# Designing a minibinder against a Nocardia tail assembly chaperone

This site on a tail assembly chaperone from Nocardia poses a mixed chemical problem. Its helices display leucines, methionines and isoleucines, bordered by acidic side chains and a glycine-containing loop with exposed backbone. A binder has to cover the hydrophobic surface while accommodating the polar groups around it.

Target sequence: MAAKKVAKPVSRWEALKREAKKNYSAPDPYVFDGANPPVEITAPDTLERSLALASMLDSRGGIAIRDMEPMILALVGRDAFPVVWDAIRDEPVDVAMALIDDINRHFDAVPDAGADDLPGGESAS

Starting design, a helical minibinder of 63 residues: SRRRRRRLEDELLRMFLRRLFRLFERHYGRLGFTKEDIDGASPEELREFKERMREAFRAYLAQ

A model of the two together, with the target as the first chain:
């Protein structure tokens, strides 16, 4: 008598996940081309990344420069962070600021302002 | 340079709130200010918006 192979039913956990995610659609990633190969940066809508960003609300007042590293980690995620950090860690801080701004613009619906203009044509220092 | 550092930190706060506002709008919703308000905010207003987000998030977690 051959042994009967029973198909494993979908676990309660798998069913819970499927139902919870039935209407989820991830935004297009930001492509960071400061690395070869380029790395994709996803929206920070996973539990870990969203809580990391939210935890930065715990202090009163503003955001200190020393908090920039954990902020960037939460914004780009664990997979992209080593590559992004290696690209910016030895550059002036203004490069990191510009990258954060560019990532934010990607995930926001930015009105079309002319494809060949650079943001901030103002040269003040 | 203390002035430059403060200016950078104010811009960091703006970018942080812009990113976090999107998460809030999707999940928690009731802030009383808009993304456009963040874009135009003074440094003092940015700190006020951060405090409002902090209070809203803590209230959500306490439900």
């Amino acid at each position: 008598m051959a042994a009967k192979k029973v198909a494993k039913p979908v676990s309660r956990w798998e069913a819970l996940k499927r139902e919870a995610k039935k209407n989820y659609s991830a935004p297009d990633p930001y492509v960071f081309d400061g690395a070869n190969p380029p790395v994709e940066i996803t929206a920070p809508d996973t539990l870990e990344r969203s809580l990391a960003l939210a935890s930065m609300l715990d202090s009163r007042g503003g955001i200190a420069i020393r908090d920039m590293e954990p902020m960037i980690l939460a914004l780009v995620g664990r997979d992209a962070f080593p590559v992004v950090w290696d690209a910016i860690r030895d550059e002036p801080v203004d490069v990191a600021m510009a990258l954060i701004d560019d990532i934010n613009r990607h995930f926001d619906a930015v009105p079309d302002a002319g494809a060949d203009d650079l943001p901030g044509g103002e040269s003040a220092s | 340079s203390r002035r430059r550092r403060r200016r950078l930190e104010d811009e960091l706060l703006r970018m942080f709130l812009r990113r976090l506002f999107r998460l809030f709008e999707r999940h928690y919703g009731r802030l009383g200010f808009t993304k456009e308000d963040i874009d135009g905010a003074s440094p003092e207003e940015l700190r006020e918006f951060k405090e409002r987000m902090r209070e809203a998030f803590r209230a959500y977690l306490a439900q």

All structures and binding outcomes here are computed by a model, and none is measured. Each candidate carries one mutation in the binder and is compared with the parent sequence, the best design up to that point.

## R47M

R47M is predicted to be tolerated, with no real change in binding. In the binder's third helix, R47 rests against G61 of the target loop; methionine keeps that contact and also reaches G62. A long, flexible side chain seems sufficient here, even without a charge. The parent sequence keeps R47.

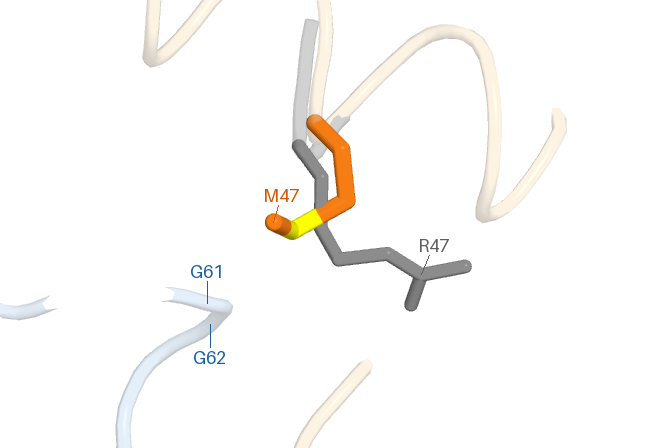
R47M beside target G61 and G62, with the old side chain gray, the new one orange and target residues blue. Throughout, dashed lines are the polar contacts of just the one model drawn; only those that persist from model to model count as bonds in the text.

## F16I

F16I is a poorer predicted binder. From the binder's first helix, F16 spreads across target L53, M56, L57, I63 and M71. Isoleucine retains only M56 and M71, and binder R58 loses its salt bridge to target D58. The smaller side chain probably cannot fill the space the ring occupies, so F16 stays.

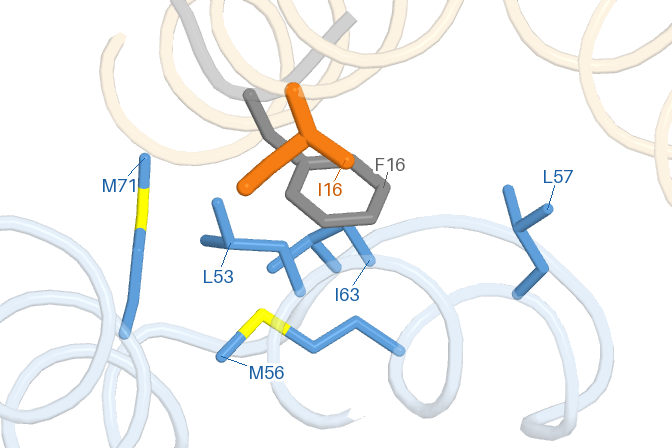
F16I with target L53, M56, L57, I63 and M71.

## R18I

R18I is predicted to be advantageous. In the first helix, R18 forms a salt bridge with target D108, which isoleucine only grazes. Exposed salt bridges are often worth little, since water solvates both partners well. A close approach between binder R5 and target R66 also disappears, possibly easing repulsion, though the contacts offer no firm explanation. R18I enters the parent sequence.

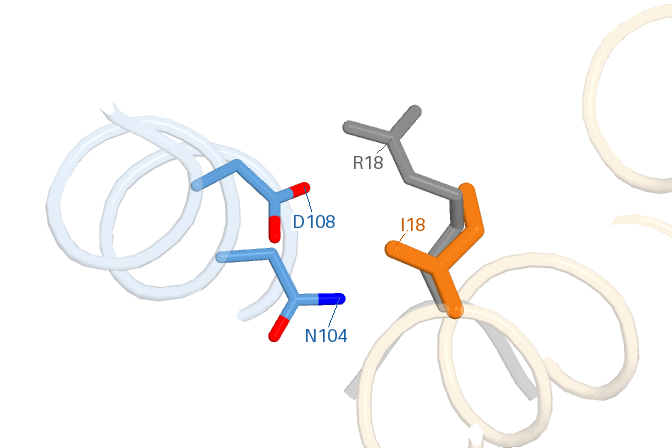
R18I near target N104 and D108.

## K50M

K50M leaves the modelled interaction about as strong as before. K50, in the third helix, touches target L57 and hydrogen bonds to S59 and the backbone of S59 and G61. Methionine gives up those bonds but lies against L57, G62 and I63, while binder R54 gains backbone hydrogen bonds to L57 and S59. The gains and losses plausibly cancel, and K50 is retained.

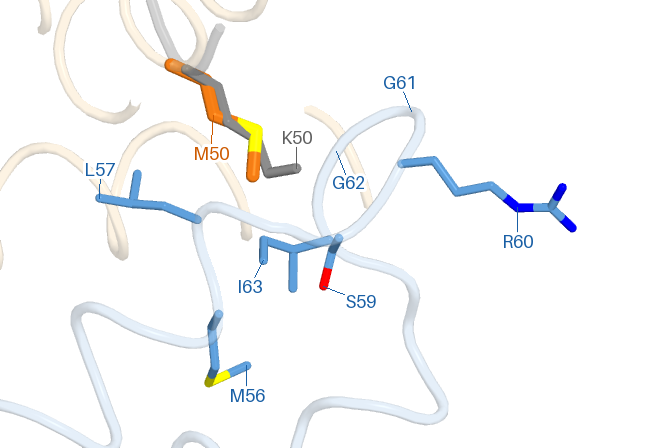
K50M against target L57 and the loop from S59 to I63.

## L12A

With L12A, the design is far less likely to bind, by the model. L12 projects from the first helix into a hydrophobic cluster of target I63, M68, M71 and M97. With alanine, the model cannot place the binder reliably, so there are no new contacts to interpret. Leucine probably serves as an anchor that a methyl group cannot replace, and it stays.

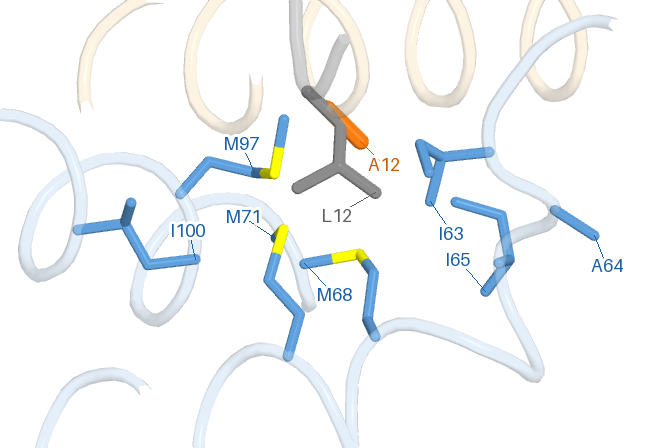
L12A among target I63, M68, M71, M97 and neighboring residues.

## F16V

F16V is expected to be a weaker binder. Of the target residues that F16 covers, valine reaches only M71. New contacts appear elsewhere, but binder L23 leaves target S50 and binder R26 loses its salt bridge to D45. Both isoleucine and valine are small and beta-branched, suggesting that this position needs more reach or a flatter shape. Phenylalanine remains.

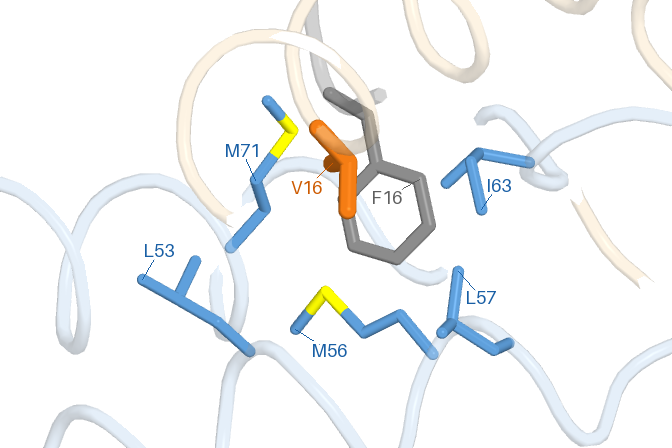
F16V with target L53, M56, L57, I63 and M71.

## R22F

The modelled interaction gets stronger with R22F. In the parent sequence, R22 of the first helix forms a salt bridge with target D108. Phenylalanine simply lies against that residue, while binder R19 takes over the bridge and gains a hydrogen bond to N104. Binder L23 also meets D45. The ring may add buried surface at little cost, since D108 still has a partner. R22F is carried forward alongside R18I.

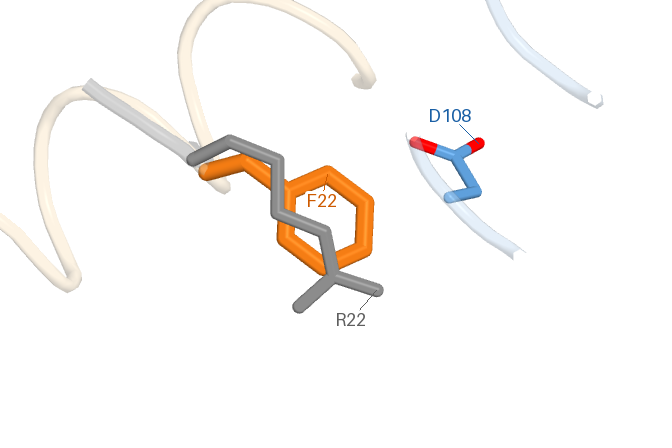
R22F next to target D108.

## M15L

M15L is predicted to be damaging. In the first helix, M15 touches target M97, I100 and D101, and its backbone hydrogen bonds to N104. Leucine preserves all of this except the M97 contact. Although similarly hydrophobic, leucine is shorter and branched, so the cost probably reflects lost reach. The parent sequence keeps M15.

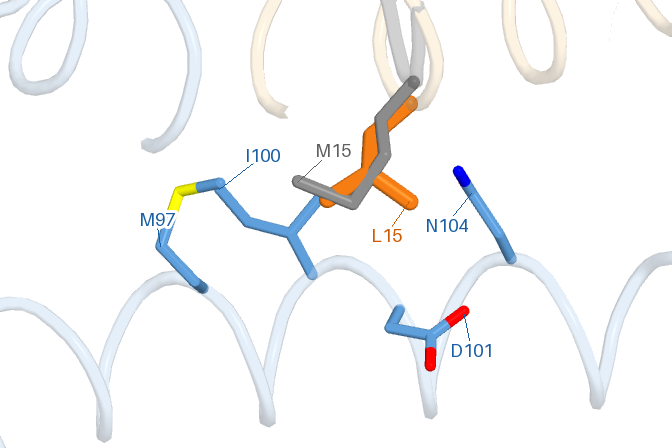
M15L with target M97, I100, D101 and N104.

## L20T

L20T is a much poorer predicted binder. From the first helix, L20 covers target L53, A54 and L57, whereas threonine touches only L53. Binder Y28 also loses its hydrogen bonds to target S50. A short, polar side chain likely leaves this hydrophobic patch poorly covered, and threonine is less favorable in a helix. L20 is kept.

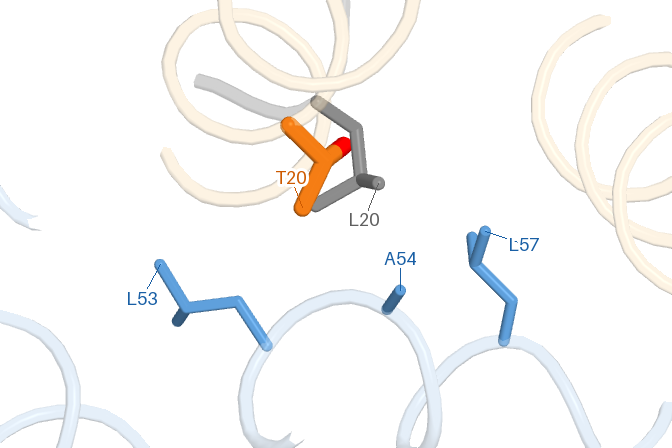
L20T facing target L53, A54 and L57.

## R54E

The modelled interaction gets much weaker with R54E. R54, in the third helix, lies along target L57 and D58, close to the like-charged R60. Glutamate might seem a better match for R60, but it forms no bridge there and touches only L57. Binder L20 loses target A54, and binder R19 loses its bridge to D108. Lost contact with D58, perhaps compounded by repulsion from it, may explain the result. R54 stays.

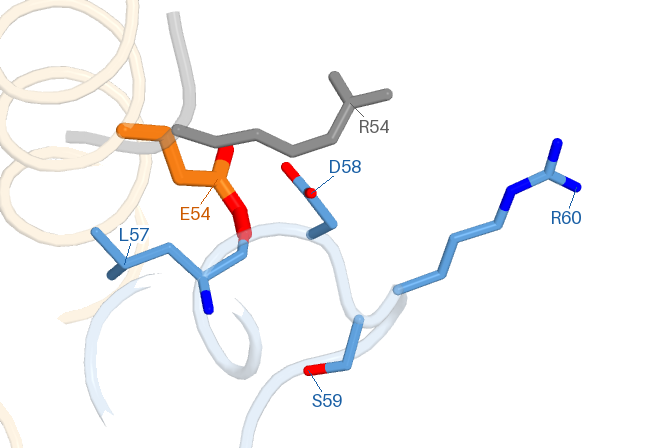
R54E near target L57, D58, S59 and R60.

## R54K

R54K is also expected to be a far weaker binder. Lysine preserves the positive charge, yet it too keeps only target L57. Binder L20 again loses target A54, and binder Y28 loses its bonds to S50. Charge alone therefore cannot explain both results; arginine's length and flat guanidinium group probably help seat this helix against D58. Arginine is retained.

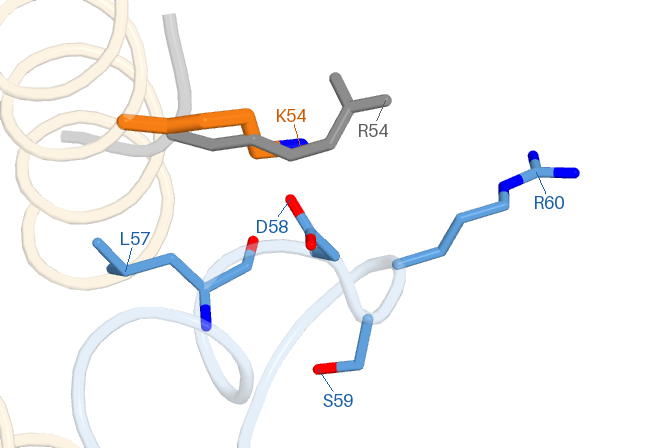
R54K near target L57, D58, S59 and R60.

## R47T

R47T is predicted to be strongly damaging. In the current parent sequence, R47 only brushes target G61 and G62, and threonine still touches G61. Farther away, binder Y28 loses its hydrogen bonds to S50. The local contacts do not account for so large an effect. Since methionine is tolerated in the starting design, threonine's beta-branching may disturb the third helix. R47 remains.

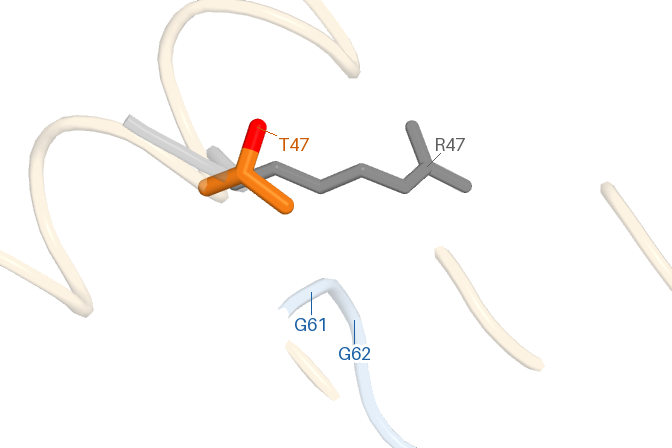
R47T beside target G61 and G62.

## E51D

By the model, E51D is about as likely to bind as the parent sequence. E51, in the third helix, forms a salt bridge with target R60, while the shorter aspartate makes no lasting contact. Binder K50 and R54 gain hydrogen bonds to the target backbone at G62 and L57, respectively. The bridge appears dispensable, or these bonds compensate for it. With no clear gain, E51 stays.

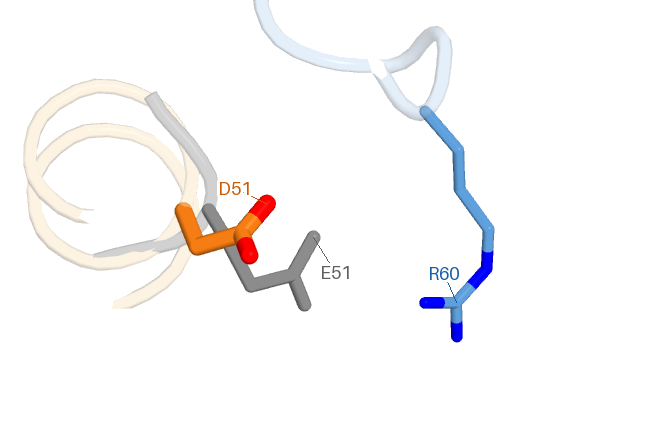
E51D near target R60.

## R19A

R19A is a better predicted binder. R19, in the first helix, touches target P44 and L75, hydrogen bonds to N104 and pairs with D108. Alanine barely reaches L75 and N104, but its neighbors gain: binder I18 meets N104, and binder F22 settles against A43 and P44. Removing the bulky arginine plausibly makes room for them and avoids partly burying a charge. R19A joins R18I/R22F in the parent sequence.

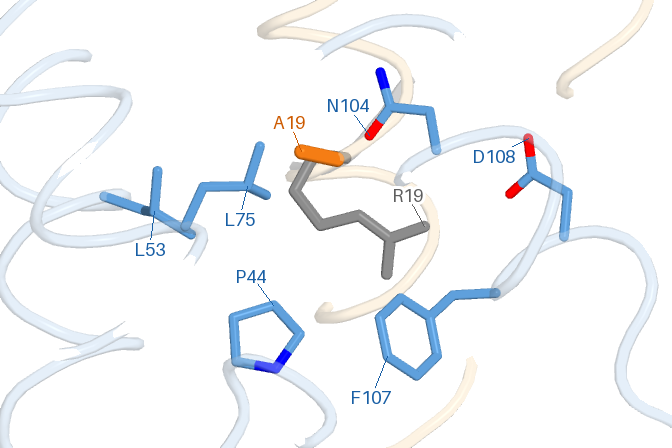
R19A with target P44, L75, N104, D108 and nearby residues.

## K35Y

K35Y makes the design much less likely to bind, by the model. From the second helix, K35 rests against target D108, whereas tyrosine finds no consistent partner. Binder F22 shifts from target A43 toward D108, and binder L13 and L20 lose G62 and A54, respectively. Lysine may complement this acidic edge, especially with the nearby binder arginines gone, though no salt bridge is seen. K35 is kept.

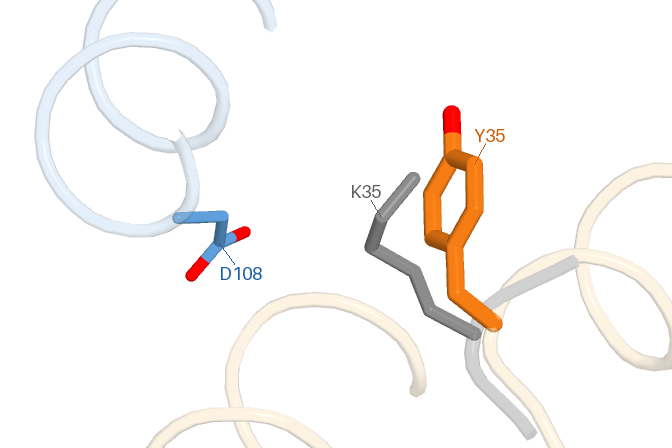
K35Y near target D108.

## E9G

E9G is expected to be a weaker binder. Early in the first helix, E9 lies against target A64 and I65 and hydrogen bonds to the I65 backbone. Glycine loses that bond and only skims I63 and I65. New contacts from binder L8 and L12 apparently do not compensate, and glycine may also loosen the helix. The parent sequence keeps E9.

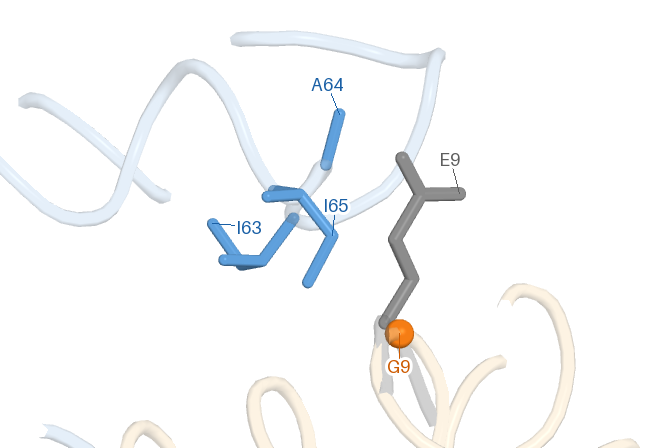
E9G beside target I63, A64 and I65.

## E9S

E9S likewise weakens the modelled interaction. Serine touches target I65 but loses A64 and the backbone hydrogen bond, while binder F16 loses target L53. The shared defect of serine and glycine is probably reach: glutamate is long enough to place an acceptor beside the target backbone. E9 stays.

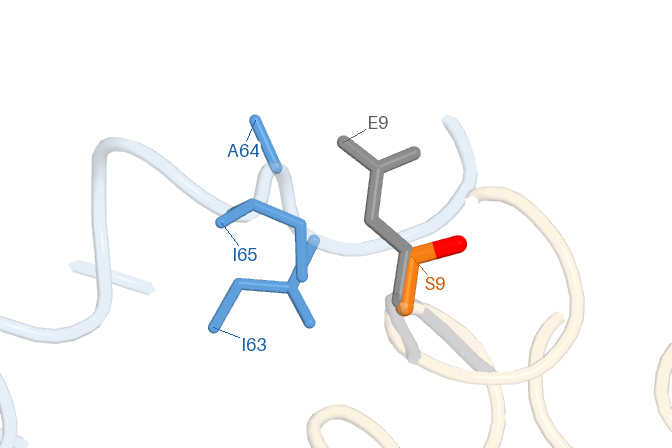
E9S beside target I63, A64 and I65.

## The resulting design

The best design carries R18I/R19A/R22F and is a far better predicted binder than the start, with a confidently modelled interface.

Final sequence: SRRRRRRLEDELLRMFLIALFFLFERHYGRLGFTKEDIDGASPEELREFKERMREAFRAYLAQ

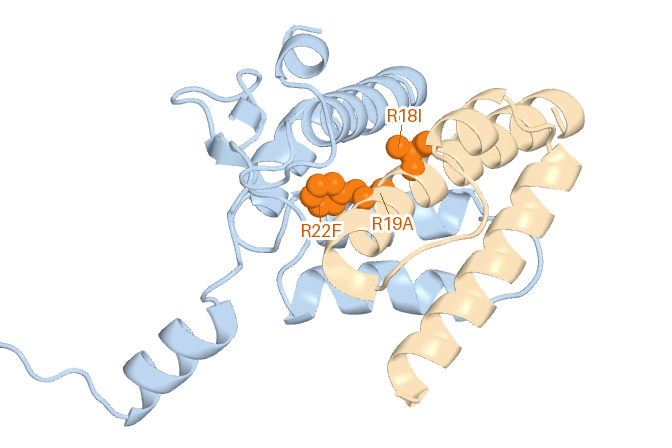
The whole complex, with the target pale blue, the binder pale orange and the side chains changed by R18I/R19A/R22F as orange spheres.

## What this target wants from a binder

The predictions favor a first helix with substantial hydrophobic side chains. Binder L12 fills the cluster around target M68 and M71, M15 reaches M97, F16 spans L53 to M71, and L20 covers L53, A54 and L57. Shorter replacements at these positions all lower predicted binding.

Toward target P44, N104 and F107, the model prefers nonpolar residues to the original arginines: isoleucine at binder position 18, a small alanine at 19 and an aromatic ring at 22, which in the final complex meets target P27, A43, P44 and F107.

Certain long polar side chains are also favored: binder E9 for the target's I65 backbone, K35 beside D108, and arginine specifically at 54, along L57 and D58. Binder positions 47 and 50 accept methionine, and 51 accepts aspartate, without predicted gain. The changes to avoid are shrinking the hydrophobic anchors, shortening E9, replacing R54 even with lysine, and placing threonine at 47 or tyrosine at 35.